# Shaping a minibinder against ArdA

How does a small protein hold on to a surface where oily side chains, polar amides and exposed backbone lie side by side? Covering hydrophobic groups is favorable, but burying a polar group costs energy unless a new partner replaces the water it loses. This is the problem at our site on the antirestriction protein ArdA, from Alphaproteobacteria.

The target's sequence is: MGQFSVTIYGATGSVLSDNQHRVIIAVGECGYTFEDSTQPSDFDLDIHHFDTMRDFAEHFVDEGLFGDIPERLQFYLDYDAIARDLAHDYSEAEVAGTRLIYRCA

Our 76-residue starting binder is: VRRLRALLERARRLARLLARASGERVGVAPATFADRRGRRVRVPVIAFPRRDPPPHLLLPEIARAYAGGELRPVPQ

Predicted complex (target, then binder):
């Protein structure tokens, strides 16, 4: 299954809730099934609100997810290379004009 | 076959889940597209009637057909 963007017909700029984004990505991109009793939190899904993988890479470094990197050395990091590496696990999507970064389980 | 009925049932279930996710009213509405030959096709879509303008969300299978060029938007 390749990358797939969820399309909203007839509207732009609408803001959906975080739980609505989660449901849409889980069902539309990850292909998860659901029942009437399903809750949005039941989906095993990692989702973040970033416009680009480059922005996500910067966040990943800032949060220490690659370990502690002195701030002076962060200036020299190749964030585009980090973004390409993250793209092996994460995907970009747009839902109702909102850019998202996600990883299915 | 029964595909329209199955799509409608799936749309209703998804609309209920989206409503539970936010507390927002979410429903199902018909939408008309054109296929590759220009024929009109009616499909269910997820509607957010309290919003202005009200957005419509395509079911995943419809969204794939739209992205692949098998369905096109029609005027009005």
């Amino acid at each position: 299954m390749g990358q797939f963007s969820v399309t909203i017909y007839g509207a732009t700029g609408s803001v959906l809730s975080d739980n609505q984004h989660r449901v849409i990505i889980a069902v539309g991109e990850c292909g998860y099934t659901f029942e009437d009793s399903t809750q949005p939190s039941d989906f095993d899904l990692d989702i973040h609100h970033f416009d680009t993988m480059r922005d996500f890479a910067e966040h990943f470094v800032d949060e220490g997810l690659f370990g502690d990197i002195p701030e002076r050395l962060q200036f020299y990091l190749d964030y585009d290379a980090i973004a390409r590496d993250l793209a092996h696990d994460y995907s970009e999507a747009e839902v109702a004009g909102t850019r998202l970064i996600y990883r299915c389980a | 076959v029964r595909r329209l009925r199955a799509l409608l049932e799936r749309a209703r279930r998804l609309a209920r889940l989206l409503a539970r996710a936010s507390g927002e009213r979410v429903g199902v509405a018909p939408a008309t597209f054109a296929d590759r030959r220009g024929r009109r096709v009616r499909v269910p879509v997820i509607a957010f009637p309290r919003r202005d303008p009200p957005p419509h969300l395509l079911l995943p299978e419809i969204a794939r057909a739209y992205a692949g060029g098998e369905l096109r938007p029609v005027p009005q």

Every structure here is modeled, and every verdict on binding is a prediction drawn from such models, with nothing measured. Each round edits the best design so far, which we call the template.

## Round 1: Phe33Ser

Phe33, on the binder's first strand, only grazes target Tyr9. Is binding impaired by Phe33Ser?

No, it is predicted to be preserved. The serine makes no lasting contact, which suggests that the ring contributes little. The template stays as it is.

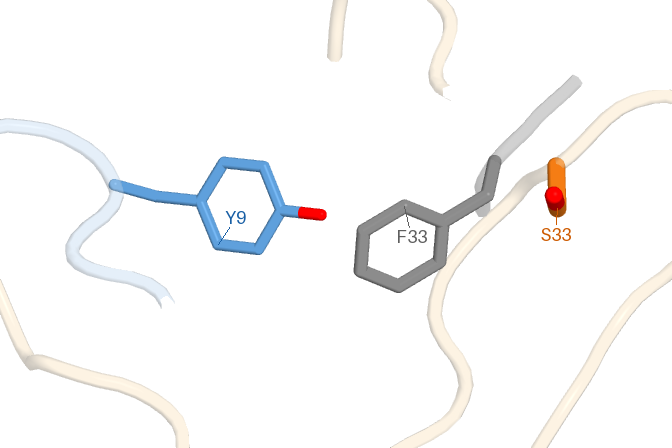
Phe33Ser, with the old side chain in gray, the new one in orange and target Tyr9 in blue. The close-ups each come from a single predicted structure, whose polar contacts are dashed; the description keeps to bonds found in a majority of the models.

## Round 2: Leu14Arg

Leu14, on the binder's first helix, rests against target Phe34. Would Leu14Arg strengthen the grip?

No, the predicted grip is far weaker, and we keep leucine. The model cannot place this variant reliably, plausibly because a charged group is a poor substitute for hydrocarbon in this oily spot.

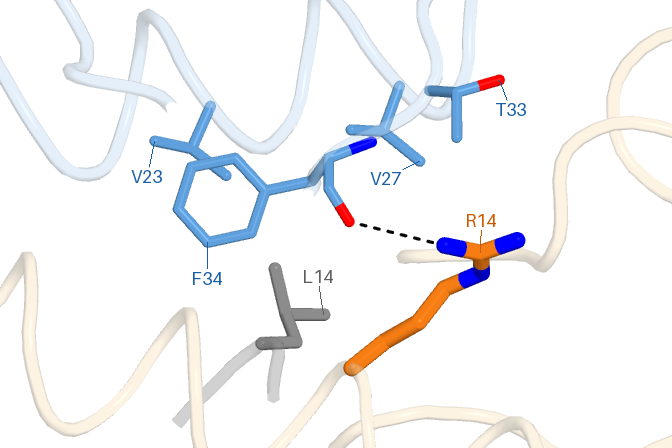
Leu14Arg beside target Val23, Val27, Thr33 and Phe34.

## Round 3: Pro55Arg and Arg64Ser

The binder's loop residue Pro55 lies against target Ala11 and Ser14, while Arg64, on its second helix, meets target Phe4. Is a variant with Pro55Arg and Arg64Ser worth synthesizing for tighter binding?

No, it is expected to bind worse, and neither edit stays. No dependable pose emerges. Losing proline's stiffness or the contact with Phe4 could each matter, but we cannot separate them.

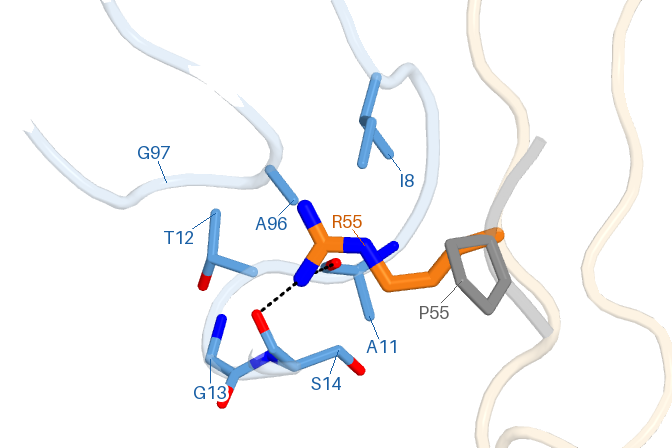
Pro55Arg among target residues including Ile8, Ala11 and Ser14.

## Round 4: Leu18Glu and Arg51Tyr

Binder Leu18, on the first helix, nestles against target Gln20, Val23 and Ile24, and its backbone hydrogen-bonds to Gln20. Arg51, in a binder loop, hydrogen-bonds to the backbone of target Val15. If the template acquires Leu18Glu and Arg51Tyr, which way does binding move?

Downward, the model predicts, so we drop both. The pose is uncertain. A carboxylate against valine and isoleucine is a reasonable suspect, though the tyrosine may contribute.

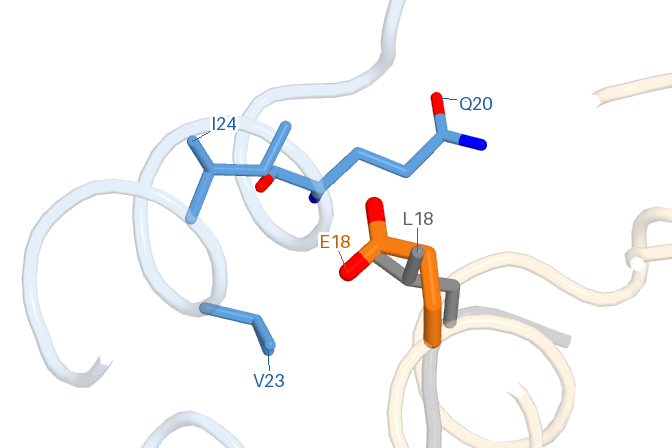
Leu18Glu facing target Gln20, Val23 and Ile24.

## Round 5: Thr32Glu

Thr32, on the binder's first strand, has no persistent contact with ArdA. With Thr32Glu, is binding tightened or loosened?

Seemingly neither, by the prediction, and the template stands. Binder Pro53 picks up a contact with target Gly10, but the glutamate finds no partner, which is probably why its charge is tolerated.

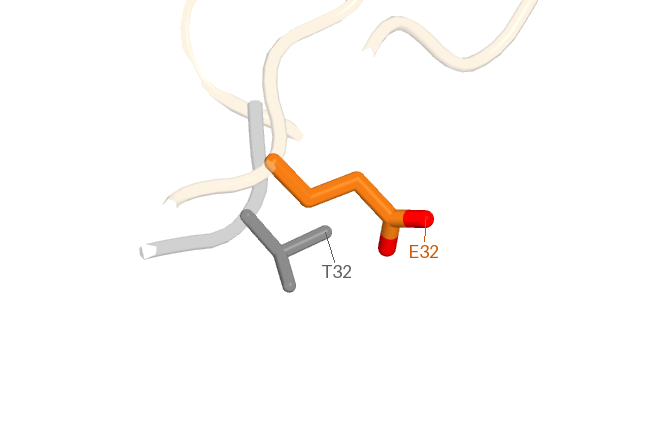
Thr32Glu, with no target residue near enough to draw.

## Round 6: Leu18Ile

Return to binder Leu18, seated against target Gln20, Val23 and Ile24. If the binder carried Leu18Ile, would binding get stronger?

No, it is predicted to weaken sharply, and leucine stays. No convincing pose is found. These side chains are isomers, so shape is the likely issue: isoleucine branches next to the backbone, placing its bulk differently and suiting a helix less well.

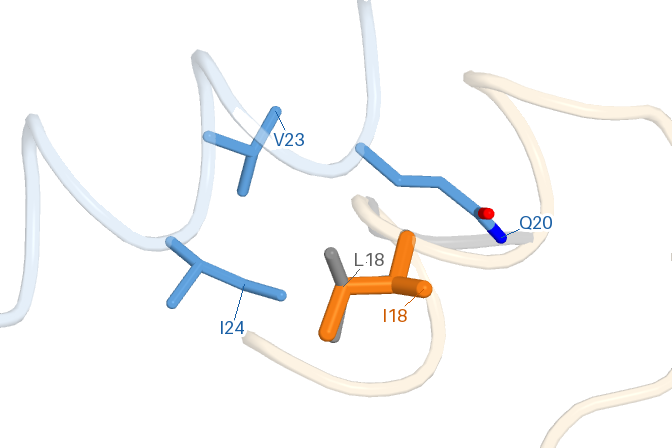
Leu18Ile against target Gln20, Val23 and Ile24.

## Round 7: Ala21His

Ala21, on the binder's first helix, sits against target Asn19 and Gln20, with a backbone hydrogen bond to Asn19. Does Ala21His impair binding?

Yes, severely, according to the model, so we retain alanine. The variant has no trustworthy pose. Presumably a ring cannot fit where a methyl group sits so close to the target.

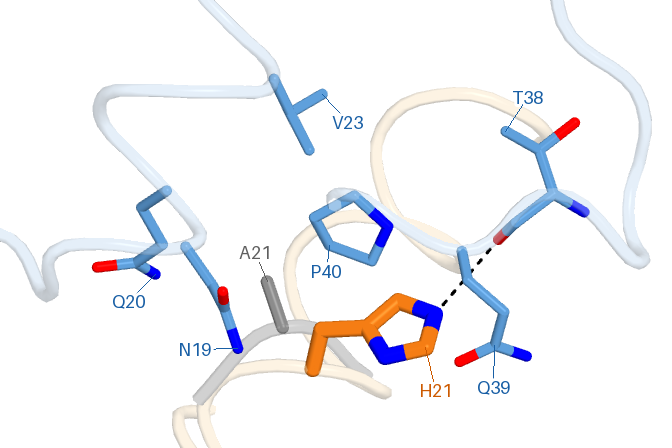
Ala21His near target residues including Asn19, Gln20 and Pro40.

## Round 8: Arg51His

The binder's loop residue Arg51 donates a hydrogen bond to the backbone of target Val15. Would Arg51His strengthen the binder's hold?

Yes, predicted binding strengthens, and His51 enters the template. The histidine lies against target Leu16. A compact ring covering hydrophobic surface may be worth more than a hydrogen bond from a long, flexible side chain.

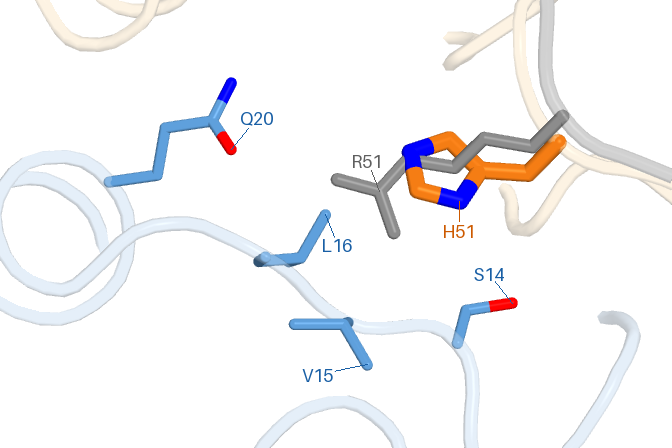
Arg51His beside target Ser14, Val15, Leu16 and Gln20.

## Round 9: Ser22Gly

Ser22, toward the end of the binder's first helix, touches and hydrogen-bonds to target Gln20. Is Ser22Gly worth making if we want tighter binding?

Likely so: computed binding improves, and we carry it forward. Glycine only brushes target Ser17 and Gln20, but binder Ala21 gains a backbone hydrogen bond to Ser17, and binder Leu58 meets target Tyr9. Removing the side chain may let the helix settle more snugly.

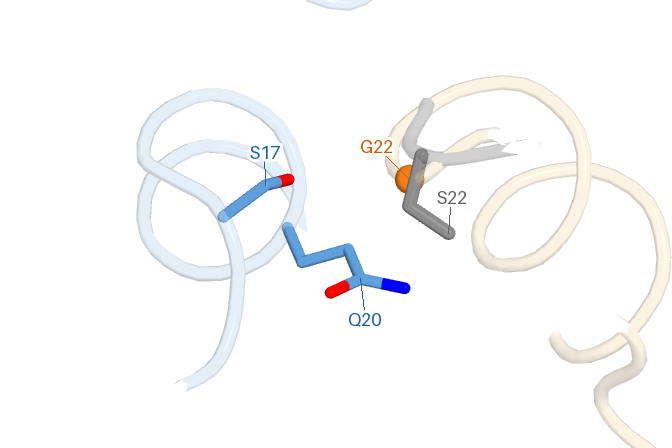
Ser22Gly next to target Ser17 and Gln20.

## Round 10: Pro53Gln

Pro53, in a binder loop, now leans on target Ala11. Suppose the template acquires Pro53Gln: where does binding go?

Down, in the prediction, so proline remains. Glutamine merely skims target Ala11 and Ser14, and binder Pro55 loses Ser14. Proline's rigidity may help position the loop.

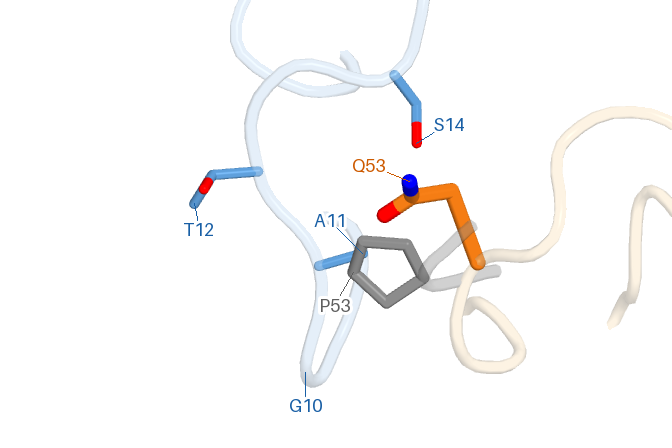
Pro53Gln alongside target Gly10, Ala11, Thr12 and Ser14.

## Round 11: Leu18Val and Glu24Asp

Binder Leu18 still covers target Gln20, Val23 and Ile24, while Glu24, in the following loop, hydrogen-bonds to that same glutamine. Do Leu18Val and Glu24Asp together tighten or loosen binding?

They loosen it greatly in the model, and both are discarded. Valine keeps leucine's partners, but aspartate makes no stable contact, and the pose shifts. Binder Pro60 gains target Ile24, while binder Arg16, Leu17 and Pro55 lose target Asp36, Phe43 and Ser14, respectively. Both side chains are shorter, so lost reach at either could be responsible.

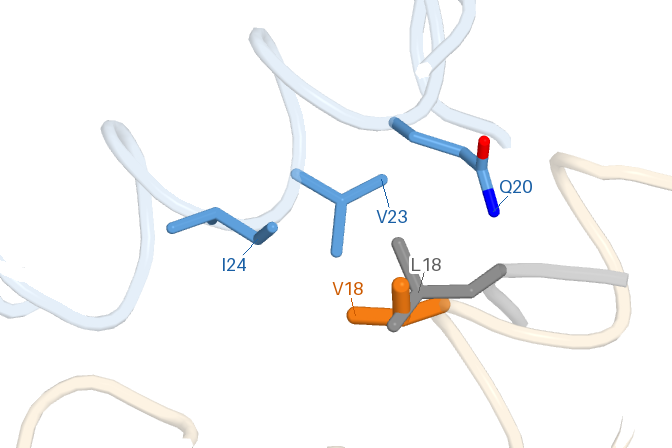
Leu18Val with target Gln20, Val23 and Ile24.

## Round 12: Leu18Tyr and Ala63Leu

Binder Leu18 has the same partners as before, and Ala63, on the second helix, scarcely reaches target Thr7. If the binder carried Leu18Tyr and Ala63Leu, would it bind more strongly?

No, it is expected to bind far more weakly, and we keep neither. The pose is unresolved. Tyrosine may be too bulky, which fits a strict shape requirement at position 18, but Ala63Leu is not tested alone.

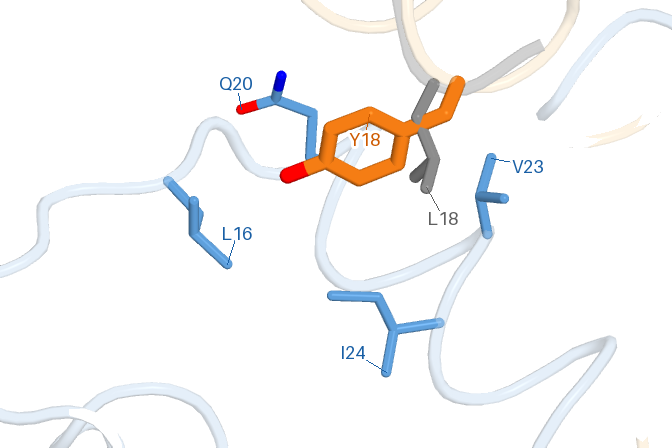
Leu18Tyr near target Leu16, Gln20, Val23 and Ile24.

## Round 13: Phe48Asp

Phe48, in a binder loop, lays its ring on target Leu16. Is binding impaired by Phe48Asp?

Yes, the predicted loss is large, and phenylalanine stays. Aspartate only grazes target Val15. Binder Arg10 and Val26 gain target Phe34 and Leu16, respectively, but binder Glu24, Pro55 and Leu58 each lose a contact. A small, charged group probably makes a poor cover for leucine.

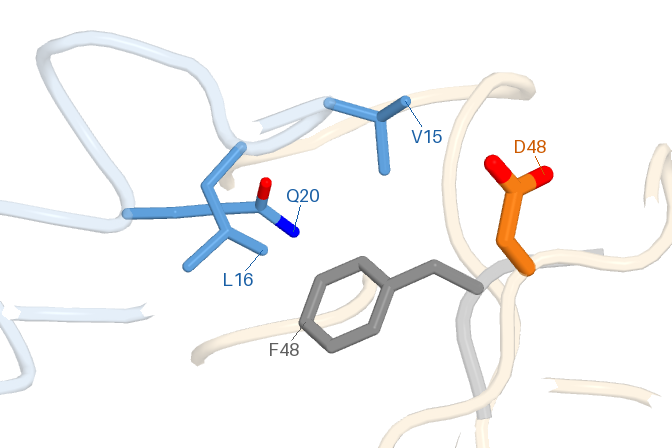
Phe48Asp beside target Val15, Leu16 and Gln20.

## Round 14: Arg25Pro and Ala31Thr

Arg25, in a binder loop, has no regular target partner, and Ala31, on the first strand, just brushes target Tyr9. Would Arg25Pro with Ala31Thr strengthen the grip?

Yes, the modeled grip is stronger, and both join the template. Neither new residue holds a contact with ArdA, so the contacts do not explain the gain. Proline might stiffen the loop, or threonine favor the strand, but neither can claim the credit alone.

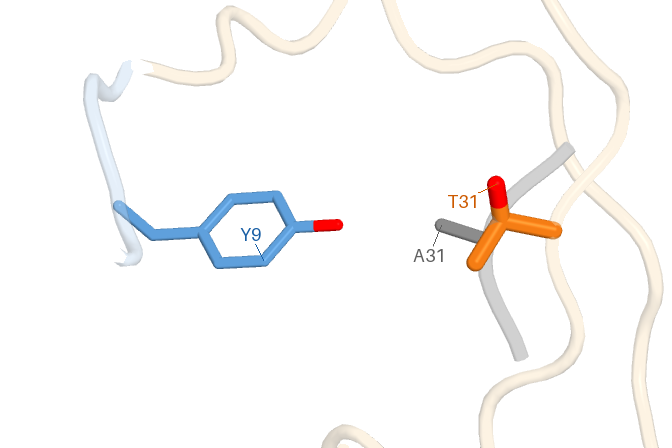
Ala31Thr near target Tyr9.

## Round 15: Pro60Thr

Pro60, on the binder's second helix, presses against target Val27 and Gly28. Does Pro60Thr merit synthesis as a tighter binder?

No, it is predicted to bind far worse, so we set it aside. Its placement is uncertain. Proline's compact, nonpolar ring may fit the surface beside a glycine in a way that branched, polar threonine cannot.

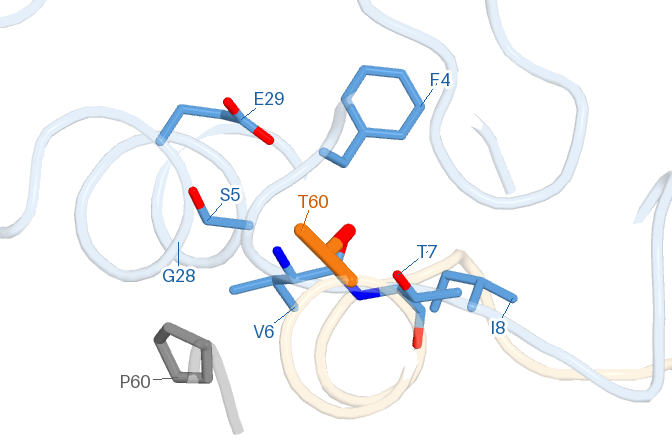
Pro60Thr, with the variant laid onto the earlier design's pose, near target residues including Phe4, Ile8 and Gly28.

## Round 16: Phe48His

Consider binder Phe48 again, resting on target Leu16. With Phe48His, is binding tightened or loosened?

Greatly loosened, by the look of the prediction, and the template is unchanged. Histidine still touches Leu16 and hydrogen-bonds to target Gln20, but binder Glu24 loses its own bond to Gln20. Binder Leu14 gains target Phe4, while binder Arg13 and His51 lose target Phe34 and Ser14, respectively. Together with the aspartate result, this suggests that phenylalanine's size and oiliness matter.

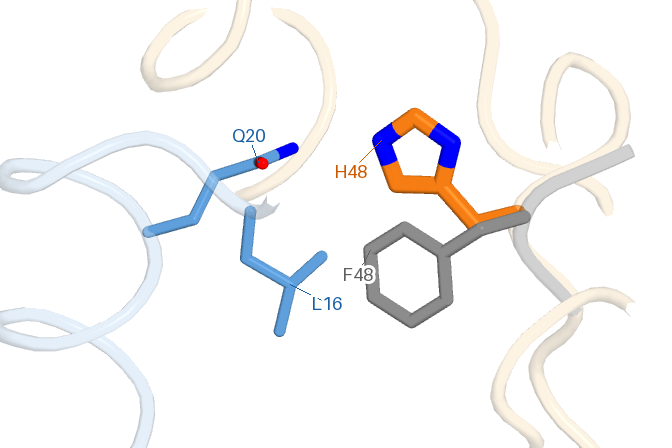
Phe48His with target Leu16 and Gln20.

## Round 17: Pro54Met

The binder's loop residue Pro54 makes only glancing contact with target Ala11. If the template takes on Pro54Met, which way does binding move?

Steeply downward, the model says, so we keep proline. The pose shifts, leaving methionine just in reach of target Gln3 and Ser5. Binder His51, Pro55 and Leu57 lose target Leu16, Ser14 and Ile24, respectively, although binder Leu17 gains target Thr38 and Pro55 gains target Phe4. This proline probably serves by shaping the loop.

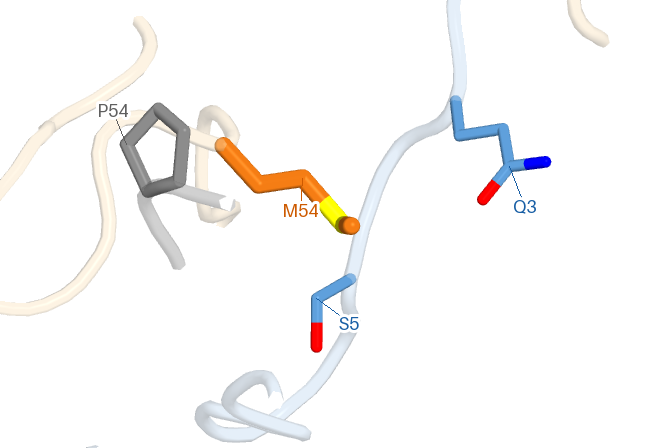
Pro54Met, with the old binder laid onto the new pose, near target Gln3 and Ser5.

## Round 18: Arg13Tyr

In the template, Arg13 on the first helix lies against target Phe34. If the binder carried Arg13Tyr, would binding get stronger?

No, it is predicted to become much weaker, and arginine stays. Tyrosine touches both Phe34 and target Asp36, so packing alone does not explain the loss. Removing a positive charge beside an acidic loop may be the cost.

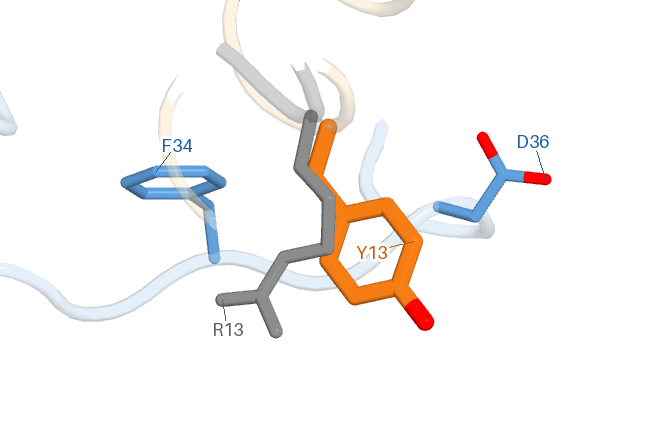
Arg13Tyr against target Phe34 and Asp36.

## Round 19: Arg16Ile

Arg16, a turn further along the binder's helix, forms a salt bridge with target Asp36. Is binding impaired by Arg16Ile?

No, computed binding is about the same, and the template stands. Isoleucine has no lasting target contact. The bridge may be worth little because water competes well for exposed charges.

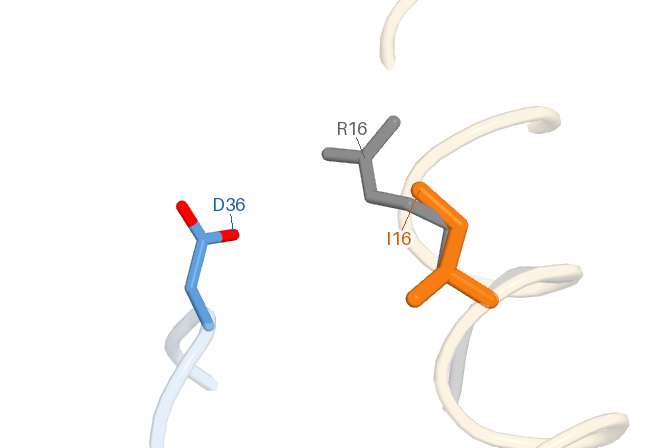
Arg16Ile near target Asp36.

## What does ArdA want from a binder?

The best design carries Ser22Gly, Arg25Pro, Ala31Thr and Arg51His. It is predicted to bind far better than the starting design, and its interface is modeled with confidence.

Its sequence is: VRRLRALLERARRLARLLARAGGEPVGVAPTTFADRRGRRVRVPVIAFPRHDPPPHLLLPEIARAYAGGELRPVPQ

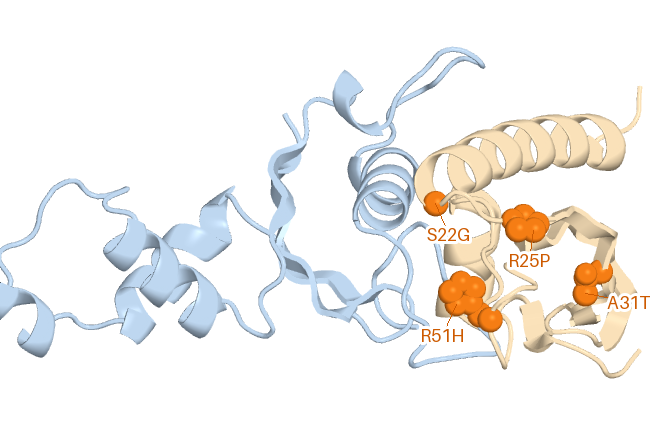
The final complex, with the target in pale blue, the binder in pale orange and side chains that differ from the start as orange spheres.

The predictions favor closely fitted hydrophobic side chains on the binder: Leu14 on target Val27 and Phe34, Leu18 on target Val23 and Ile24, Phe48 on target Leu16, and Pro60 on target Val27 and Gly28. Binder Leu17 and Leu57 extend this packing, and Arg20 hydrogen-bonds to target backbone, though no round tests them.

Near target Gln20, which binder Glu24 hydrogen-bonds, the models favor small residues: alanine at binder position 21 and glycine at 22. They also prefer histidine at 51 against target Leu16, arginine at 13 beside the acidic loop, and prolines at 53, 54 and possibly 55. Positions 16, 32 and 33 tolerate the edits tried.

What should we avoid? The predictions argue against charged or polar groups at the hydrophobic contacts, bulk at position 21, and replacing those loop prolines. They also caution against assuming that a similar side chain will do, since even isoleucine is a poor stand-in for Leu18.